Mutating an antibody Fv against a MarR family regulator

A histidine at the end of a helix, just ahead of a short loop, was the landmark of this site, with several glutamates on one side of it and a tryptophan and leucines nearby. The target was a DNA-binding transcriptional regulator of the MarR family from Micrococcales, possibly just one domain of it.

Target sequence: MAANRPIGFWLRLVDGLINEQFDATVEEHGVTRRQWQIMNVLAEAPATAAELNESLKPFFTQTAEESSAEHLDELLESNWITDDDGKYSLTELGRKSLTLLGDVVDRNRKQVTEGVSDREYEATLDVLQRMARNLGWEG

The binder was an antibody Fv, with starting sequence: VH: EVQLQQSGPELVKPGASVKVSCKASGYTFTDAIMYWVKQNHGESLEWIAYIVPESGQAFYNQKFQGKATVTLDKSSSTAFMHLNSLTSEDSAVYYCARSQKGLLFWGQGTLVTVSA VL: QAVVTQESALTTSPGETVTLTCRSSTGRSIRRRAANWVQEKPDHLFSGLIGVRNKLNPGVPARFSGSLTGDKAVLTITGAQTEDEAIYFCALNYLSRWVFGGGTKLTVL

Structure prediction before any mutation:
């Protein structure tokens, strides 16, 4: 029935469902997508609010923008990050929490490939990369 | 269908320890985080801790750090909360609750009474 | 530190629509689009009603619904029944911590 739809339909649907599952997963733990993004940036290195905004700029494609300040205030209050003269860092609790949340996200994402063999998954990635190259991707 | 069956009431002396069990059925035990909650004198609720069944890693409310220890046994689908050095302030009803896909499911509660 | 505030008590009659409100001192319920709502009936019997994204727990009657109004989470009972007399707790998950409101005692008379 749905097999007659073009590949673009399926790409949009699967991507949308994956993103919805991710949002629901982090919401169960009281974490916003922006907070998840902030924490992952800080896992690489400490950063200022300006550096965080620059790193997260590609994700500002939506019409409703949230202030990073409110997200940072919550992270500070929870002792997941610290502020040293405007330079934010993950605390030990923050790193432990990020790792745990990452494990939950990864476990829930394995449901996406339930009934899909490793070979099928790898072949799908290869096909999508070849299509991307045909359309001008230089990777 | 989801059921959390807690151990029975405990009457203990100050300074003692107690271990509350919470046996889960009706779902895959590793699919949901297990929370522990205290109901103070039949009114206010406080979360104590949660444990991730897959990894066994636990996280604690700072207020209960050192007071409570949560563990689990995957083979019996049972979570445990150990409370040490009990005082009258620890007399309460204790609940296990699971969060699955953003929904909460509650055990029936375990009354712990600390009496000299 | 977040404080979750609920009405202490409300009275309604069978068949009426009643709303219970829940707000956080930090406004966090708005960004998550729903609080968790929990019902306590006599002898400390707790049942989940509504969860993330205002999803109903299995077996919860359709007269229960959750929503957001401004910076408040709202539990609505459309056509309240006598068995709805209970204490209703609002719970917010705030960065892996649960913060509970004080509960609203609903009397249906």
């Amino acid at each position: 029935m749905a097999a007659n739809r073009p590949i673009g339909f399926w790409l949009r649907l699967v991507d949308g469902l994956i993103n919805e599952q991710f949002d629901a997963t982090v919401e169960e733990h009281g974490v916003t997508r922006r907070q998840w993004q902030i924490m992952n940036v800080l896992a690489e290195a400490p950063a200022t609010a300006a550096e965080l905004n620059e790193s997260l700029k590609p994700f500002f494609t939506q019409t409703a923008e949230e202030s990073s300040a409110e997200h940072l205030d919550e992270l500070l209050e929870s002792n997941w990050i610290t502020d040293d003269d405007g330079k934010y860092s993950l605390t030990e609790l923050g790193r432990k929490s990020l790792t745990l949340l990452g494990d939950v996200v990864d476990r829930n994402r394995k449901q996406v490939t339930e009934g899909v063999s490793d070979r099928e998954y790898e072949a799908t990635l290869d096909v999508l990369q070849r299509m991307a190259r045909n359309l001008g991707w230089e990777g | 269908e989801v059921q959390l069956q807690q151990s029975g009431p405990e009457l203990v002396k100050p300074g003692a320890s107690v271990k509350v069990s919470c046996k889960a059925s009706g779902y895959t035990f590793t699919d949901a985080i297990m929370y522990w909650v205290k109901q103070n004198h039949g009114e206010s609720l406080e979360w104590i801790a949660y444990i991730v069944p897959e990894s066994g890693q636990a996280f604690y409310n700072q207020k209960f750090q050192g007071k409570a220890t949560v563990t689990l046994d995957k083979s019996s689908s049972t979570a445990f909360m150990h409370l040490n050095s009990l005082t009258s302030e620890d007399s309460a009803v204790y609940y296990c609750a699971r969060s699955q896909k953003g929904l909460l499911f509650w055990g029936q509660g375990t009354l712990v009474t600390v009496s000299a | 530190q977040a404080v979750v505030t609920q009405e202490s008590a409300l009275t309604t009659s069978p068949g009426e629509t009643v709303t219970l409100t829940c707000r956080s001192s930090t406004g966090r319920s708005i960004r998550r689009r729903a609080a968790n709502w929990v019902q306590e009936k006599p002898d400390h019997l707790f049942s989940g009603l509504i969860g993330v994204r205002n999803k109903l727990n299995p077996g919860v009657p359709a007269r229960f619904s959750g929503s957001l109004t401004g910076d408040k989470a709202v539990l609505t009972i459309t056509g309240a029944q006598t068995e709805d007399e209970a204490i209703y707790f609002c719970a917010l998950n705030y960065l892996s911590r649960w913060v509970f409101g004080g509960g609203t005692k609903l009397t249906v008379l």

Residues are numbered sequentially along each chain, not by an antibody scheme, and binder residues are labelled heavy or light. All structures and outcomes here were computed, and none was confirmed by experiment.

In the starting model, light CDR-L3 lay along the landmark histidine, target H29, and the loop at G30 and V31. Heavy CDR-H2 covered target L100, while light-chain arginines paired with target E27, E74 and E77. Each mutant was built on, and compared with, the best design up to that point, called the working design.

Light L95H, in CDR-L3, was predicted to be advantageous. The leucine had packed against target V31, E74, L75, S78 and W80 and made a backbone hydrogen bond with G30. Histidine kept all this and added hydrogen bonds to target Q35 and S78, plus a backbone bond with H29, although light R28 lost its salt bridge to target E74. The pocket has both greasy and polar walls, which probably suited a ring able to pack and hydrogen bond at once. This mutant became the working design.

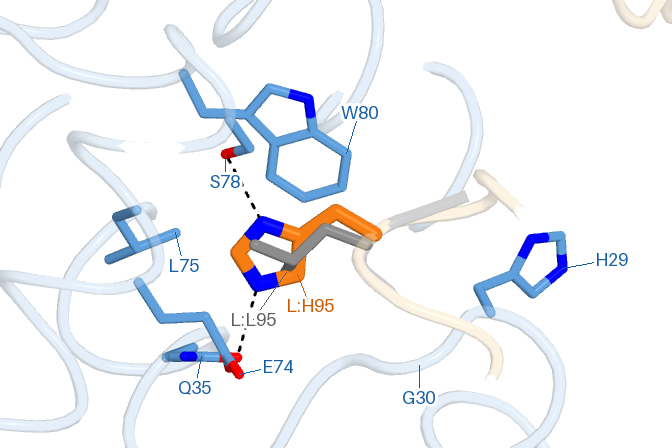
Light L95H among target H29, G30, Q35, E74, L75, S78 and W80, with the old side chain in gray, the new one in orange and target residues in blue. These views use one predicted model apiece and draw its polar contacts as dashes; the text goes by what most predictions agree on, which may be fewer bonds.

Light R33K, in CDR-L1, was predicted to be tolerated, with no clear change. Arginine and lysine both only grazed target E27 in these models, and the positive charge was preserved. The working design kept its arginine.

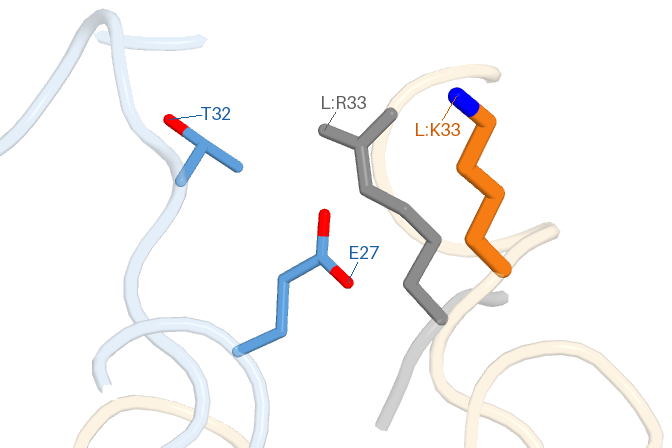
Light R33K beside target E27 and T32.

Heavy I33D and light S96F together were predicted to be advantageous. In CDR-H1, the isoleucine had rested on target H29, whereas aspartate formed a salt bridge with target R107, despite lying near the like charge of E28. In CDR-L3, phenylalanine gave up the serine's side-chain hydrogen bond to target H29 but kept the backbone bond, and packed against H29, W80, S97, L100 and L101. Heavy Y50 also settled against target H29. Both a new charge pair and an aromatic ring on a largely hydrophobic patch were plausible gains, and their shares could not be separated. Both mutations were carried forward.

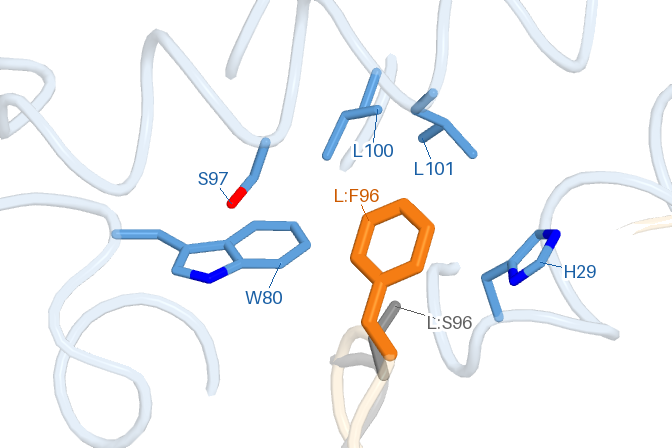
Light S96F with target H29, W80, S97, L100 and L101.

The prediction for heavy E54A, A58T and K101F, made together, was also advantageous. In CDR-H2, the glutamate had no lasting contact, while alanine packed against target R107; threonine lost the backbone hydrogen bond that heavy A58 had made to target K96. In CDR-H3, the lysine had only brushed target E28 and Q111, whereas phenylalanine lay on A24 and T25 and bonded to E28 through its backbone. Heavy Q100 gained a backbone bond to target E28 too, and heavy S55 came against target D103. A closer fit of both loops may have been responsible, but no one mutation could be credited. All three entered the working design.

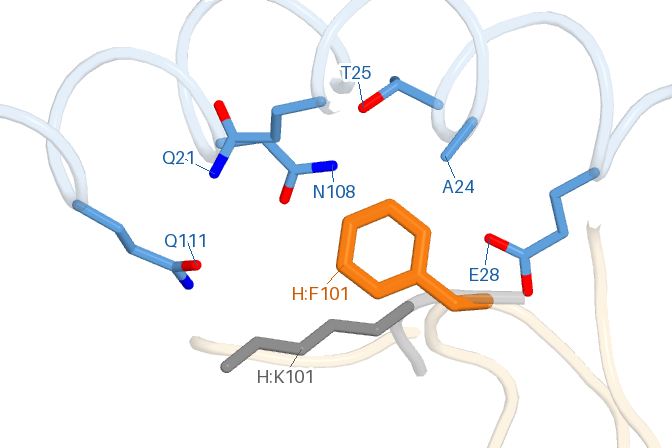
Heavy K101F near target A24, T25, E28 and Q111.

A mutant combining heavy Y35T, light I30L and light H95K was predicted to be damaging. Heavy position 35 lost its faint contact with target H29, and light position 30 added target H71 to its packing on T32 and E70. Lysine at light 95 gained a salt bridge with target E74 and still bonded to Q35, but lost the packing on V31 and L75 and the hydrogen bond to S78. A flexible charged chain may have filled the pocket less well than the ring, though the other mutations could have contributed. None was kept.

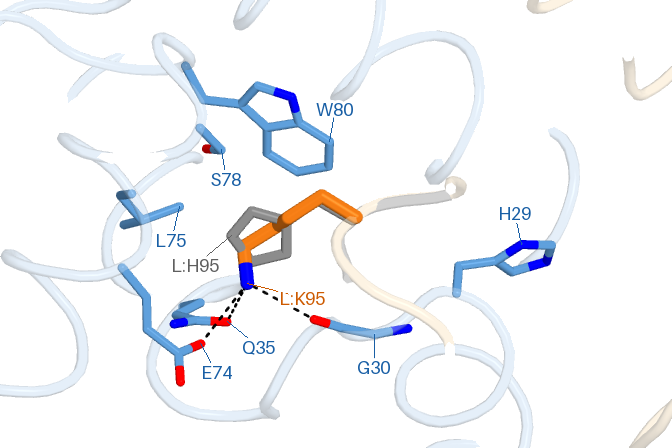
Light H95K with target Q35, E74, L75, S78 and W80.

Heavy F101R with light N93L and R97Y was predicted to be severely damaging. Arginine at heavy 101 kept the backbone bond to target E28 but no longer packed on A24 and T25. In CDR-L3, leucine still touched target E28, H29 and G30, but could not replace the asparagine's hydrogen bonds to the E28 and G30 backbone. Tyrosine lost the arginine's bond to target S78 and found no stable partner. Covering backbone polar groups without bonding to them is usually costly, which may explain part of the loss. The mutant was discarded.

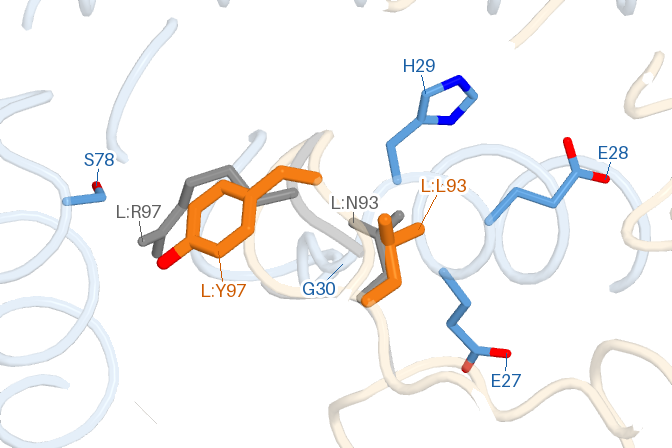
Light N93L and R97Y near target E28, H29, G30 and S78.

Heavy Q100H, in CDR-H3, was tolerated in the prediction, neither helping nor hurting. Histidine dropped the glutamine's hydrogen bond to target Q111 but retained the backbone bond to E28, suggesting that the Q111 contact mattered little. The working design was unchanged.

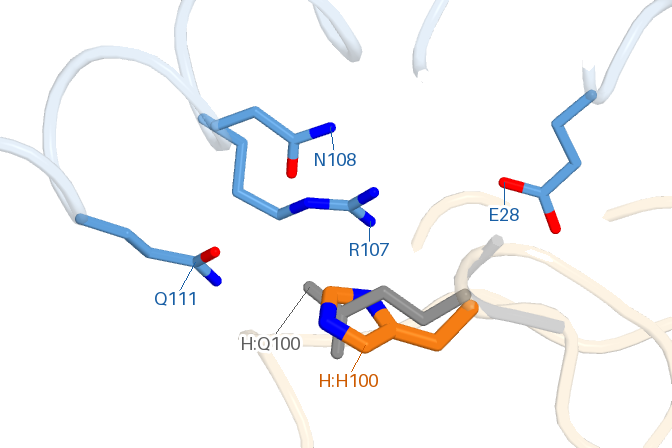
Heavy Q100H near target E28, R107 and Q111.

Heavy V52I was likewise predicted to be tolerated. This CDR-H2 valine packed on target V104, and the longer isoleucine reached L100 as well. Heavy Y50 lost its own contact with target L100, however, so packing may simply have passed from one residue to another. Valine stayed.

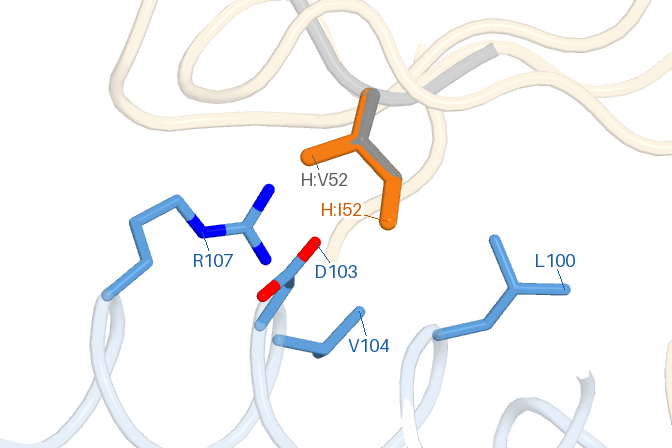
Heavy V52I with target L100, D103, V104 and R107.

For light L56R, in CDR-L2, the predicted effect was neutral. Neither side chain made a lasting contact with the target, so the added charge had no apparent partner, even though the site was acidic. It was not adopted.

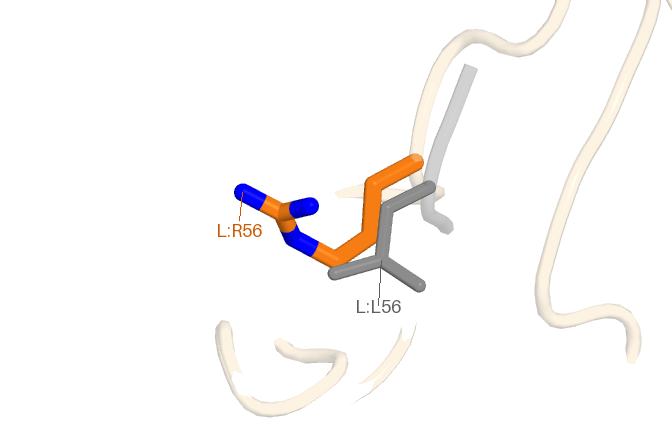
Light L56R, with no target residue close enough to be drawn.

Pairing heavy Q100H with light Y94H gave a mutant predicted to be tolerated. The heavy histidine again lost the bond to target Q111. In CDR-L3, the tyrosine by now only skimmed target H29, G30 and E74, whereas histidine packed on E74 and bonded to S78. Meanwhile light N93 lost its bond to the target E28 backbone. The gains and losses may have offset each other, and neither mutation was retained.

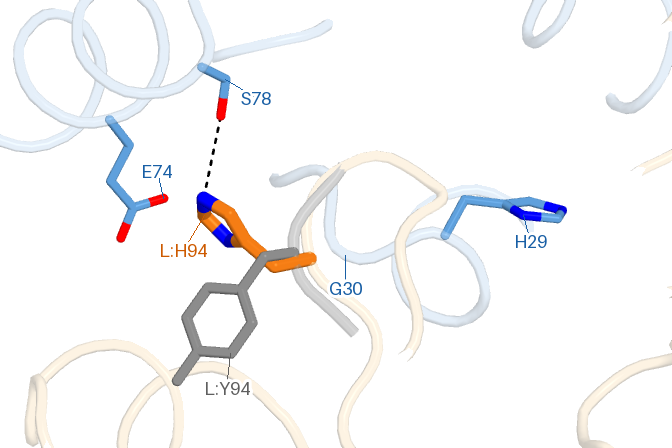
Light Y94H near target H29, G30, E74 and S78.

Heavy F101S was predicted to be tolerated, leaving the design about level. Serine gave up the packing on target A24 and T25 while preserving the backbone bond to E28. The ring therefore seemed dispensable, which cautioned against crediting its packing for the earlier gain with heavy K101F. The working design kept phenylalanine.

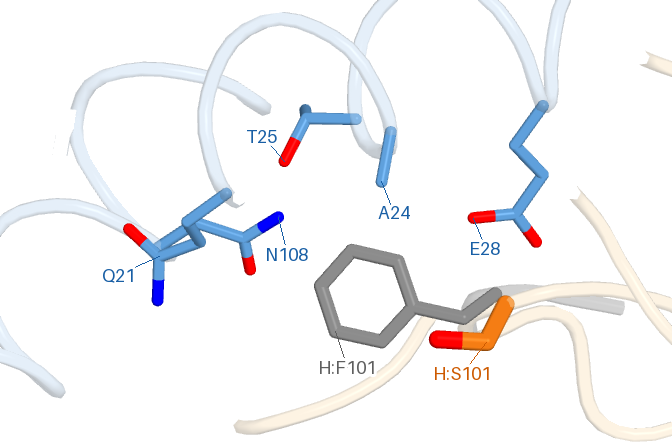
Heavy F101S beside target A24, T25 and E28.

On its own, light I30L was predicted to be tolerated. This CDR-L1 position stayed against target E70 and traded T32 for H71, an even exchange between similar hydrophobic side chains. That pointed to heavy Y35T, light H95K or both as the likelier cause of the damage when the three were combined. Isoleucine remained.

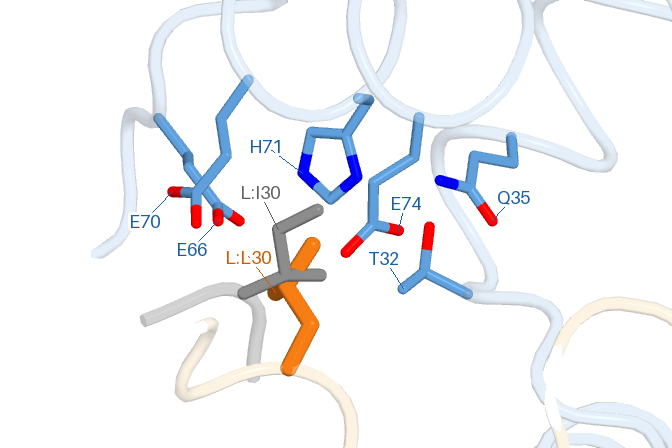
Light I30L near target T32, E70 and H71.

Light N93R was predicted to be damaging. Arginine made a salt bridge with target E28 and still bonded to its backbone, but lost the bond to G30 and the packing on H29 and G30. Nearby, heavy Q100 lost its backbone bond to target E28, and heavy F101 left A24 and T25. The long side chain apparently fitted the turn poorly and disturbed CDR-H3, outweighing the new charge pair. Asparagine was kept.

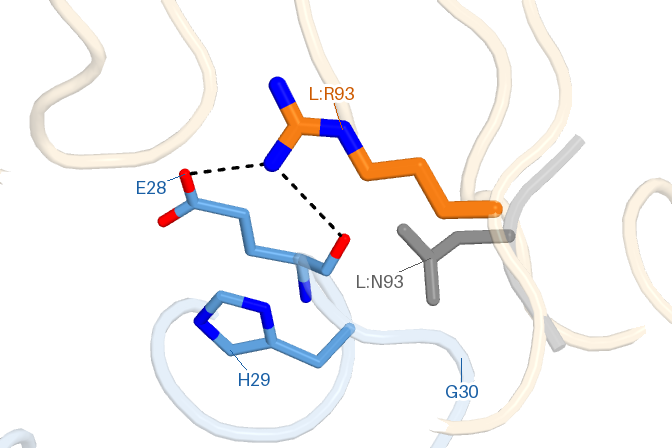
Light N93R with target E28, H29 and G30.

Heavy M34I and Q57N were predicted to be tolerated as a pair. Position 34, in CDR-H1, had no persistent target contact with either residue. In CDR-H2, the shorter asparagine exchanged packing on target L100 for a hydrogen bond to D103, while heavy Y50 lost its bond to target H29 and heavy A54 its contact with target R107. With no net benefit, neither was carried forward.

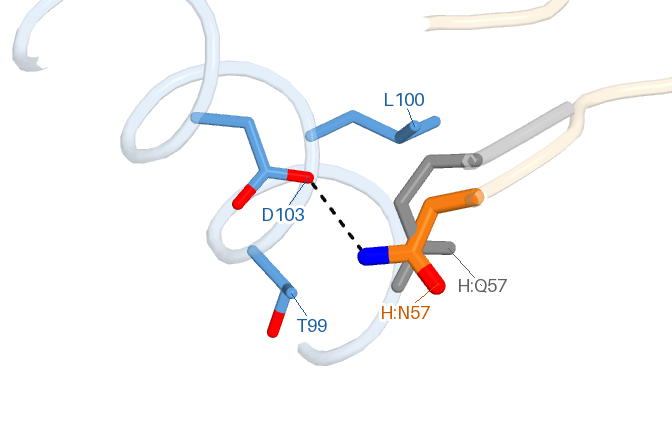
Heavy Q57N near target T99, L100 and D103.

Heavy D33I with light F96N was damaging according to the prediction. Restoring isoleucine replaced the salt bridge to target R107 with packing on L100. Asparagine hydrogen bonded to target H29 but no longer reached W80, L100 or L101, and heavy Y50 lost its contacts with target H29 and L100. This supported the value of the aspartate and phenylalanine as a pair, again without separating them. The working design stood.

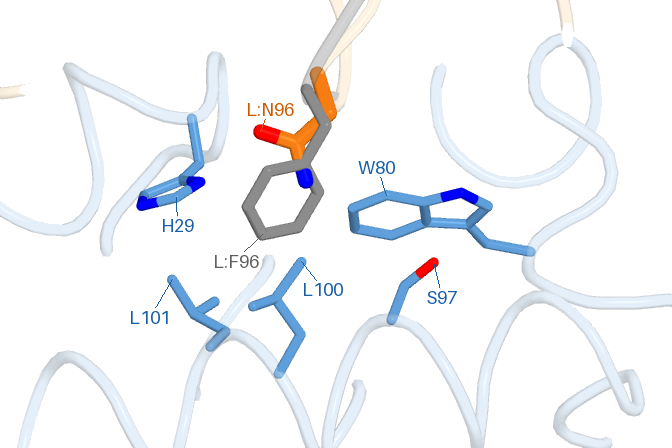
Light F96N with target H29, W80, S97, L100 and L101.

The best design overall carried heavy I33D, E54A, A58T and K101F with light L95H and S96F. It was predicted to be far better than the start, and its interface was modelled with confidence.

Final sequence: VH: EVQLQQSGPELVKPGASVKVSCKASGYTFTDADMYWVKQNHGESLEWIAYIVPASGQTFYNQKFQGKATVTLDKSSSTAFMHLNSLTSEDSAVYYCARSQFGLLFWGQGTLVTVSA VL: QAVVTQESALTTSPGETVTLTCRSSTGRSIRRRAANWVQEKPDHLFSGLIGVRNKLNPGVPARFSGSLTGDKAVLTITGAQTEDEAIYFCALNYHFRWVFGGGTKLTVL

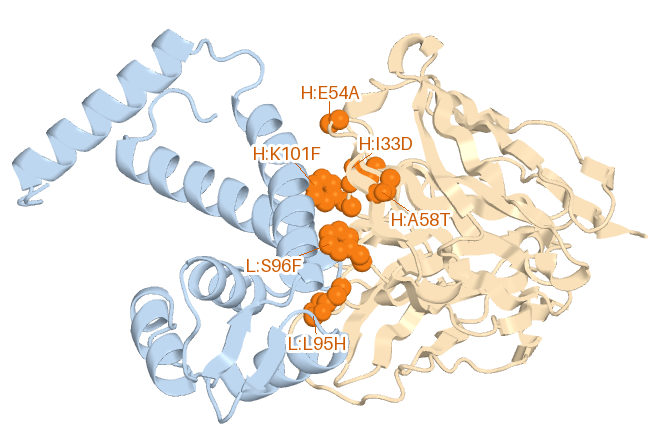
The whole final complex, with the target in pale blue, the binder in pale orange and side chains that differ from the start as orange spheres.

For this target, the predictions favored a binder whose CDR-L3 closely followed target E28, H29 and G30. That meant a compact hydrogen-bonding side chain, asparagine, at light 93, and histidine at light 95 to pack in the V31, L75 and W80 pocket while bonding to Q35 and S78. They also favored, as a pair, phenylalanine at light 96 on the target's W80, L100 and L101 patch and aspartate at heavy 33 opposite target R107. Around this core, the CDR-H3 backbone held target E28, CDR-H2 covered target L100 and V104, and basic light-chain residues met target E20, E27, E74 and E77. Light 30 and 56 and heavy 52, 100 and 101 accepted the single substitutions tried.

The predictions argued against arginine at light 93 and, less certainly because other mutations came with them, against leucine there, lysine at light 95, tyrosine at light 97 and a small polar residue at light 96. Even on this acidic surface, they did not favor gaining a salt bridge at the expense of close packing and hydrogen bonds around the target's loop.